Student: Which surface of the target does the binder cover?

Tutor: A mostly helical patch of maestro heat-like repeat-containing protein family member 2B, from Palaeognathae, where nonpolar side chains lie among polar and basic ones. The structures and every effect on binding here are computed from a model of the interface, not measured.

Student: The target sequence is MVSVVSRCAESHFQLALSLVKEFTGTLKRKKSKARRTRATRAALLVMYGRMALRAPREQLLARVERDVVANVLQLYREGCQDAQLKLSLVQSVTEISLAIQAAGAGPRFELCCKRELLQTLLEVIQEEPQESPVHPRALVAMQQLSKLKPRLSREENRHLLAQCCQGIGRRRWLLHAHR

The starting minibinder, our first template, is SKEKRFKSDINFLTTLIVIAKNEGLMDEDEAKKLLKQIERMRKNGDDGDFNRILEEFMKRIRR

Modelled complex:
Amino acid sequence: MVSVVSRCAESHFQLALSLVKEFTGTLKRKKSKARRTRATRAALLVMYGRMALRAPREQLLARVERDVVANVLQLYREGCQDAQLKLSLVQSVTEISLAIQAAGAGPRFELCCKRELLQTLLEVIQEEPQESPVHPRALVAMQQLSKLKPRLSREENRHLLAQCCQGIGRRRWLLHAHR
Amino acid sequence: SKEKRFKSDINFLTTLIVIAKNEGLMDEDEAKKLLKQIERMRKNGDDGDFNRILEEFMKRIRR
């Protein structure tokens, strides 16, 4: 007897991804800044992360760049980037990164869009006030991405970390660190 | 509140040290040394060493 659960799990991922991509396309055709459209966009960001966590390993690694990360970034950039959308983006990036770690085990997988994701997270930190709950969550997302290949250059990392310090904790310790 | 800010600052520095380790800016032993000092601050509830540890971190990533 073929396991119906195993086939349903595979079919559900492909079907879920197709449905989410169709809803993403429908959202782009609607020019609405209404509360419903903002909530839908945030939910789609979260759904991409959740689907990545449940994806079969080989399907995830084959599709994550074009079919998951590219759509997540597009949803974010085309939306109203309020705190809720930023929290949803950060959650999605964290879950996608965890899913890649679980699926990619070996060092051979490289995430081509890692720099773009890190730059987006840095912008999120810079745009939000220091007390925002977005900051600690964005740092967790950056920490998860730091576990993925490729490693950034030393110069890129120094810039990223210095910008994080400036964006997060200026009031008590950045003045001490600079002379 | 000061306690929330202290915990936030501790978590912030902890995360930056882990990122630096993962990206190869410092090795495991260097990161463990700094993280151990941060854990002592967390347990004692005393941020007196925070700026010193931050300065040490910044020196290490600038090398």

Tutor: Each variant edits the template, the best design so far. Residues numbered above 100 are the target's, and the rest are the binder's.

Student: In the binder's third helix, Ile61 rests on Leu161, while Arg62 grazes Arg158 and Ala177. How does Ile61Leu + Arg62Ile change binding?

Tutor: It leaves predicted binding about as is, so the template stays. Leu61 still meets Leu161 and Ile62 only brushes Arg158, so little seems to change.

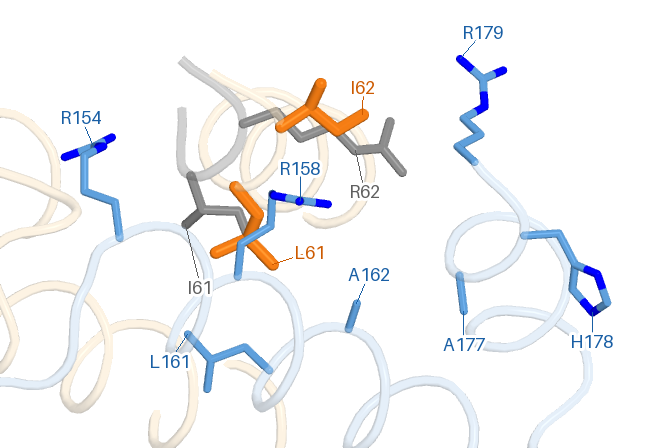
Ile61Leu + Arg62Ile near target Arg158 and Leu161, with old side chains gray, new ones orange and target residues blue. Dashes in these pictures mark polar contacts in a single prediction; the discussion ignores those that don't recur across predictions.

Student: Judge Asp47Val + Glu55Gln + Ile61Pro + Arg63His. Asp47 pairs with Arg172, Glu55 has no steady partner, Ile61 touches Leu161, and Arg63 makes a backbone hydrogen bond with Arg154. Does binding drop?

Tutor: Yes, it drops sharply in the prediction. Gln55 reaches Ala177 and Pro61 makes a backbone hydrogen bond with Arg158, but the old contacts vanish. Losing a salt bridge and putting proline in a helix could both hurt.

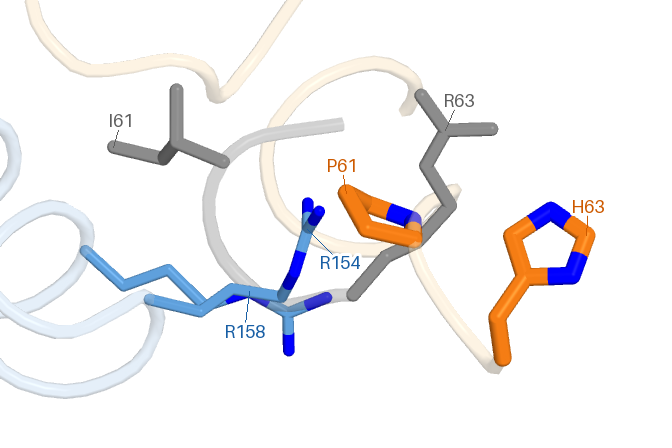
Ile61Pro + Arg63His near target Arg154 and Arg158, with the old binder laid onto the new pose.

Student: In the first helix, Phe12 lies against Leu139, Cys164, Cys165 and Ile168, and Ile19 against Met142, Gln143, Ser146 and Leu161. Gly24 skims Arg151 and Arg154, and Phe50 has no steady partner. Could Phe12Trp + Ile19Glu + Gly24Asp + Phe50Tyr boost binding?

Tutor: No, predicted binding falls steeply, and the model cannot place the binder reliably. Burying a charge at 19 is a plausible cause, though no contacts are available to confirm it.

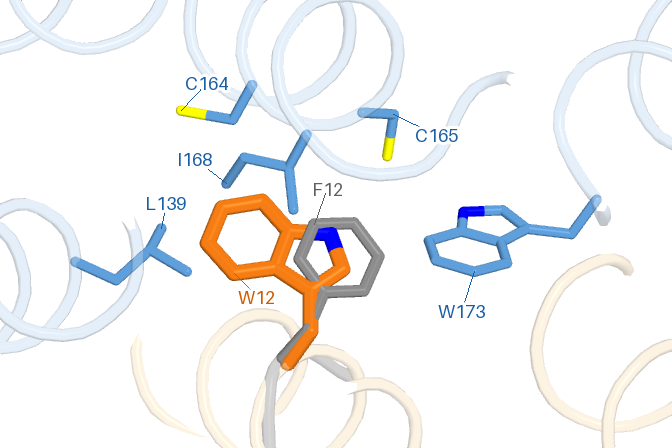
Phe12Trp near target Leu139 and Ile168, with the variant laid onto the template's pose.

Student: What does Ile19Leu + Glu23Ala + Leu25Tyr + Ile61Tyr do? Ile19 and Ile61 share Leu161, and Leu25 touches Asn157. Glu23 pairs with Lys114 and hydrogen-bonds to Asn157 and the Leu152 backbone.

Tutor: It badly erodes predicted binding. The pose shifts and both tyrosines find contacts, but Leu19 loses Gln143 and Ser146, and Ala23 merely touches Asn157. The added bulk apparently cannot make up for those losses.

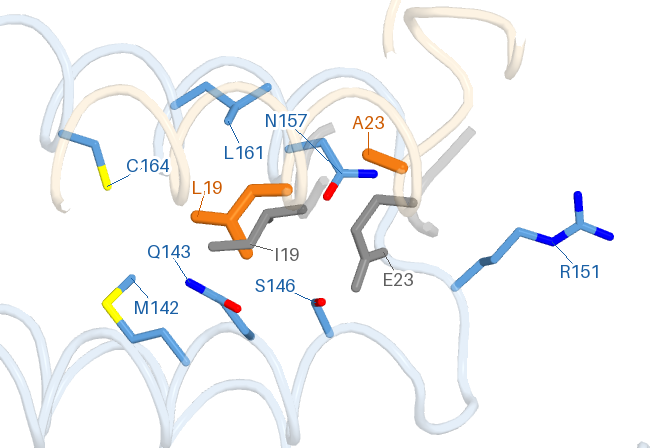
Ile19Leu + Glu23Ala near target Met142, Asn157 and Leu161.

Student: Gly48, in a loop, has no steady partner, and Arg62 grazes Arg158. Does binding drop with Gly48Glu + Arg62Asp?

Tutor: No, predicted binding climbs, and this becomes the template. Asp62 forms a salt bridge with Arg158, probably turning repulsion into attraction. Glu48 finds no partner, but may contribute by adding negative charge.

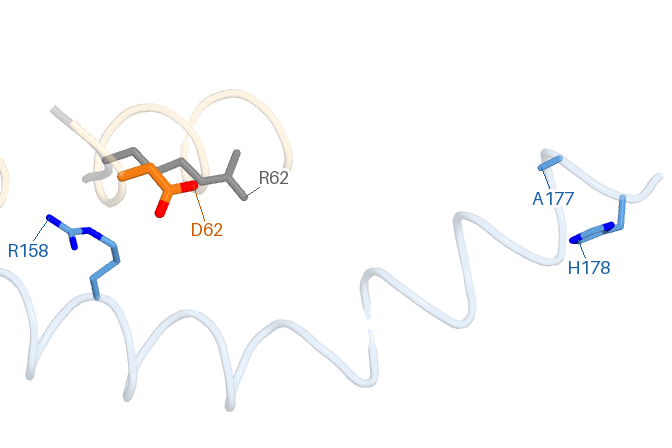
Arg62Asp beside target Arg158, Ala177 and His178.

Student: Arg5 now sits near the like-charged Arg171. Ile19 fills its pocket, Asn22 hydrogen-bonds to Ser146, and Gly24 skims Arg154. Could Arg5Tyr + Ile19Phe + Asn22Ser + Gly24Asn help?

Tutor: No, it is predicted to reduce binding. Tyr5 reaches Gln130 and Glu131, Phe19 adds Leu139, and Asn24 makes a backbone hydrogen bond with Arg154. However, Ser22 loses the bond to Ser146 and Thr15 leaves Gln143, perhaps because the larger ring displaces the helix.

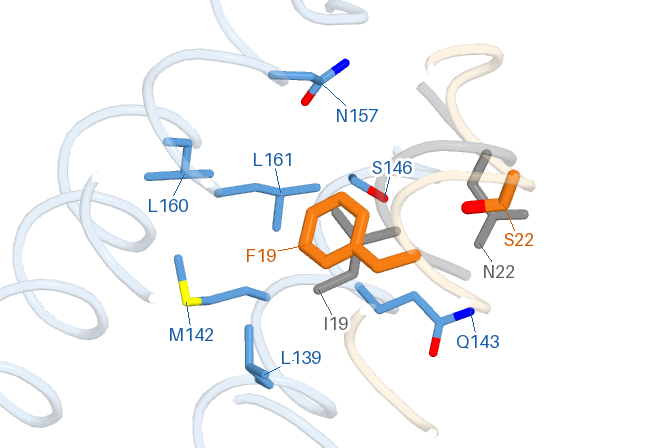
Ile19Phe + Asn22Ser near target Leu139, Gln143 and Ser146.

Student: Explain the effect of Arg5Pro + Phe50Glu. Arg5 is near Arg171, and in this template Phe50 leans on Ile168 and Arg172.

Tutor: It erodes predicted binding. Pro5 has no steady partner, Glu50 hardly reaches Trp173, and the bridge from Asp47 to Arg172 disappears. The ring may have helped position Arg172, though proline could also disturb the first helix.

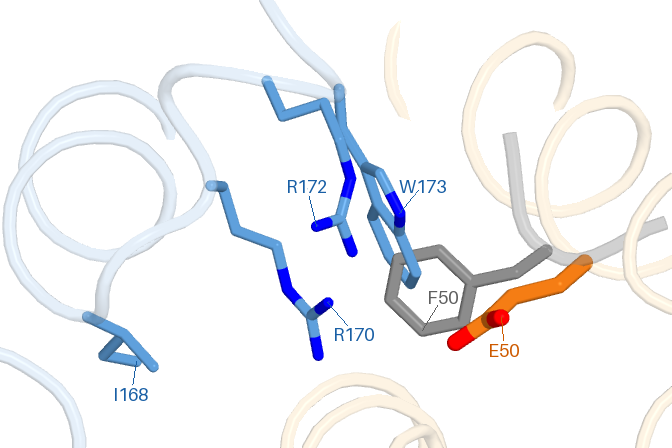
Phe50Glu near target Ile168, Arg172 and Trp173.

Student: Judge Phe12Ser + Glu23Asp + Glu55Lys + Phe57Tyr. Phe12 covers Leu139, Cys164 and Ile168, Glu23 has its polar network, Glu55 is free, and Phe57 touches Cys165. Does binding drop?

Tutor: No, predicted binding holds roughly steady, and the template stays. Tyr57 keeps Cys165 and Lys55 is free, yet Ser12 only brushes the target and Asp23 retains just its packing on Asn157. The contacts don't explain this tolerance.

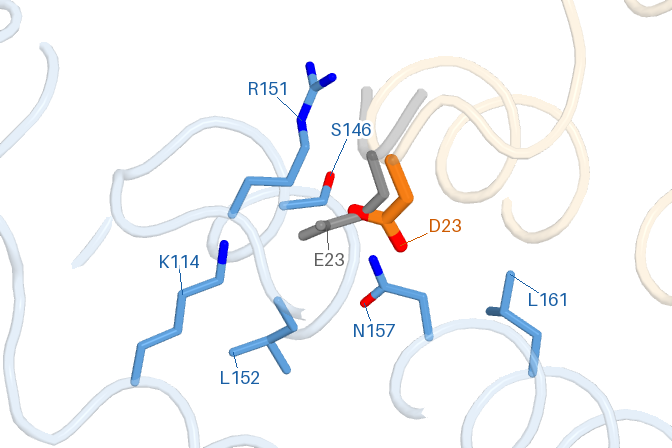
Glu23Asp near target Lys114, Leu152 and Asn157.

Student: Asn22 bonds to Ser146, and Glu23 pairs with Lys114. Could Asn22Arg + Glu23Gln strengthen binding?

Tutor: No, it is expected to weaken it greatly. Arg22 lands beside the positive Lys147, while Gln23 hydrogen-bonds to Ser146 and Asn157 but cannot form the salt bridge. Since the previous variant tolerates losing that bridge, the added positive charge is a reasonable suspect.

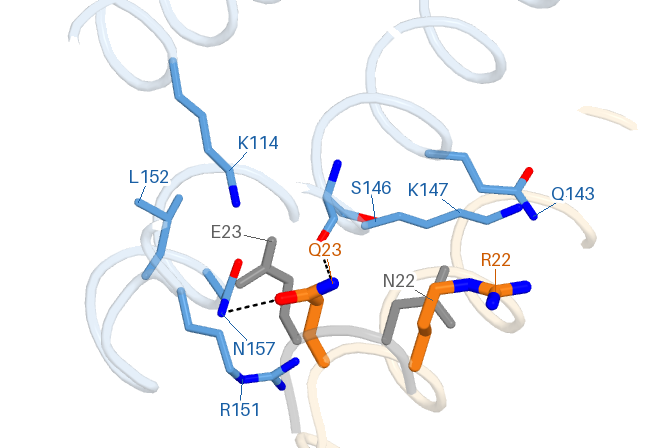
Asn22Arg + Glu23Gln near target Lys114, Ser146 and Lys147.

Student: How about Phe12Leu + Ile19Glu + Leu25Gln + Glu55Asp? Phe12 and Ile19 cover nonpolar surface, Leu25 touches Asn157, and Glu55 is free.

Tutor: Predicted binding suffers heavily, with no dependable placement of the binder. Even serine can be tolerated at 12, so suspicion again falls on a carboxylate facing Met142 and Leu161.

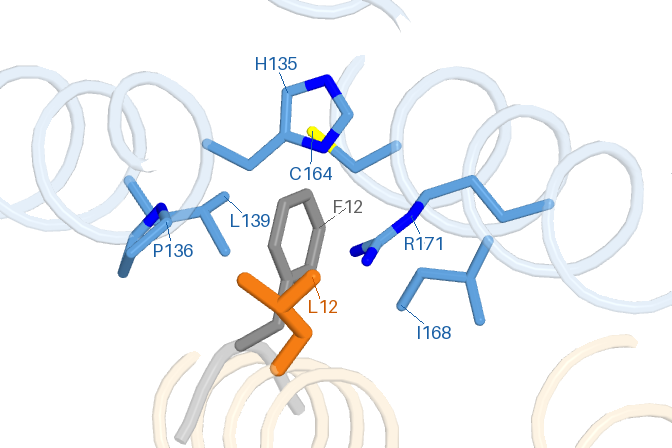
Phe12Leu near target Leu139, Cys164 and Ile168.

Student: Phe50 rests on Ile168 and Arg172, and the terminal Arg63 lies near Arg154. Does Phe50Trp + Arg63Glu lower binding?

Tutor: No, it holds about level in the prediction, so the template stays. Trp50 keeps the same partners, and Glu63 is probably too loosely engaged with Arg154 for the charge reversal to pay.

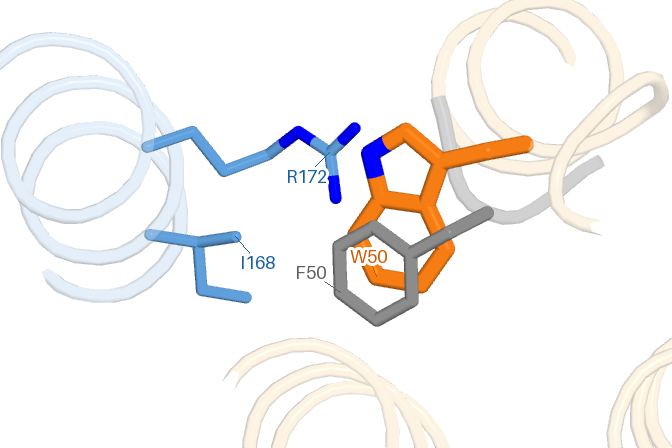
Phe50Trp beside target Ile168 and Arg172.

Student: Ile19 spans Met142, Gln143, Ser146 and Leu161, and Gly24 skims Arg151 and Arg154. Could Ile19Val + Gly24Leu improve binding?

Tutor: No, a large loss is predicted. Leu24 meets Arg151, but Val19 loses Met142 and Gln143, and Asp9 loses its salt bridge to Arg172. Valine may underfill the pocket, or the loop may need glycine's flexibility.

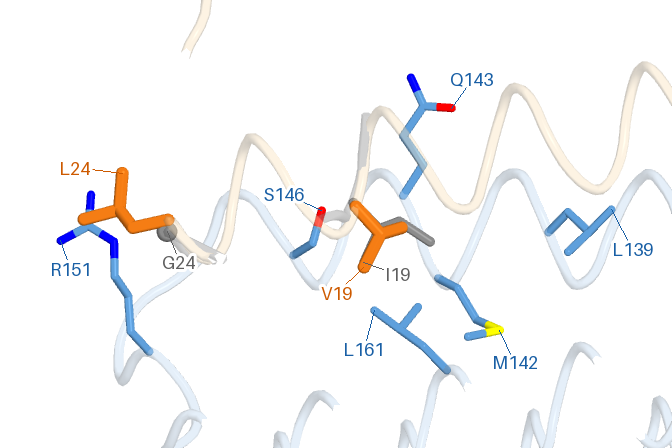
Ile19Val + Gly24Leu near target Met142, Ser146 and Arg151.

Student: Explain Asp9Phe + Ile19Glu + Phe50Tyr + Met58Arg. Asp9 and Phe50 both engage Arg172, Ile19 sits in its pocket, and Met58 touches Ala162 and Cys165.

Tutor: It severely erodes predicted binding and leaves the pose uncertain. Every variant carrying Glu19 behaves this way, although removing Asp9's charge and adding an arginine could also hurt here.

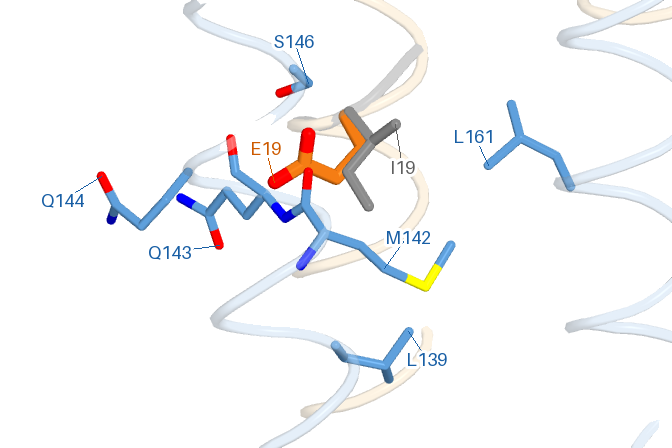
Ile19Glu near target Met142 and Leu161, with the variant laid onto the template's pose.

Student: Lys2 and Arg52 have no steady partners, Val18 touches Gln143, and Met58 lies on Ala162 and Cys165. Does binding drop with Lys2Glu + Val18Ile + Arg52Glu + Met58Trp?

Tutor: No, the prediction climbs, making this the template. Ile18 keeps Gln143, Trp58 covers Leu161 and Ala162, and Asp9 gains a salt bridge to Arg170 and a hydrogen bond to Trp173. The new glutamates have no steady contacts but may suit this basic surface, so no single edit earns the credit.

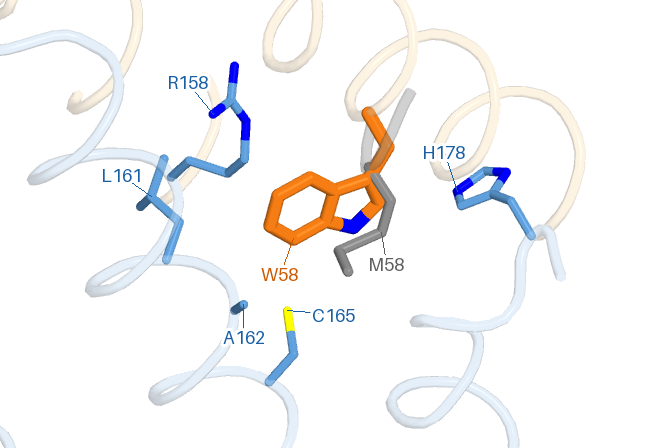
Met58Trp near target Leu161, Ala162 and Cys165.

Student: Glu23 engages Lys114, Leu152 and Asn157, while Asn51 grazes Arg172. Could Glu23Asp + Asn51Asp boost binding?

Tutor: No, predicted binding stays about level, and the template stands. Asp23 keeps the network as the pose shifts. Asp51 pairs with Arg170 while Asp9 lets go of it, which looks like an even trade.

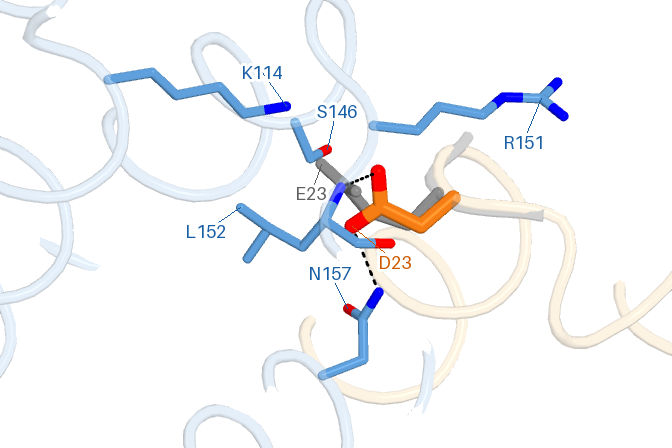
Glu23Asp near target Lys114, Leu152 and Asn157.

Student: Which design is best overall?

Tutor: The one carrying Lys2Glu + Val18Ile + Gly48Glu + Arg52Glu + Met58Trp + Arg62Asp. It has a confidently modelled interface and is predicted to bind better than the start.

Its sequence is SEEKRFKSDINFLTTLIIIAKNEGLMDEDEAKKLLKQIERMRKNGDDEDFNEILEEFWKRIDR

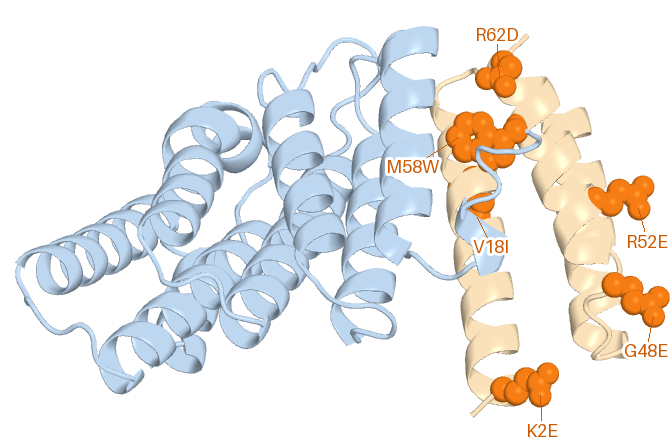
The final complex, with the target pale blue, the binder pale orange and side chains that differ from the start as orange spheres.

Student: So what does this target want from a binder?

Tutor: The predictions favor a nonpolar center with acidic edges. Keep isoleucine at 19, against Met142 and Leu161: every variant replacing it fares worse, though always with other edits. Beside it, they favor Asn22 bonding to Ser146, an acid at 23 near Lys114, and glycine at 24. Asp9, Asp47 and Asp62 meet the target's arginines, an aromatic ring at 50 suits Arg172, and Trp58 covers Leu161 and Ala162. Phe12 makes broad contact but appears replaceable. Avoid charge at 19, added positive residues facing the basic rim, and prolines in the helices.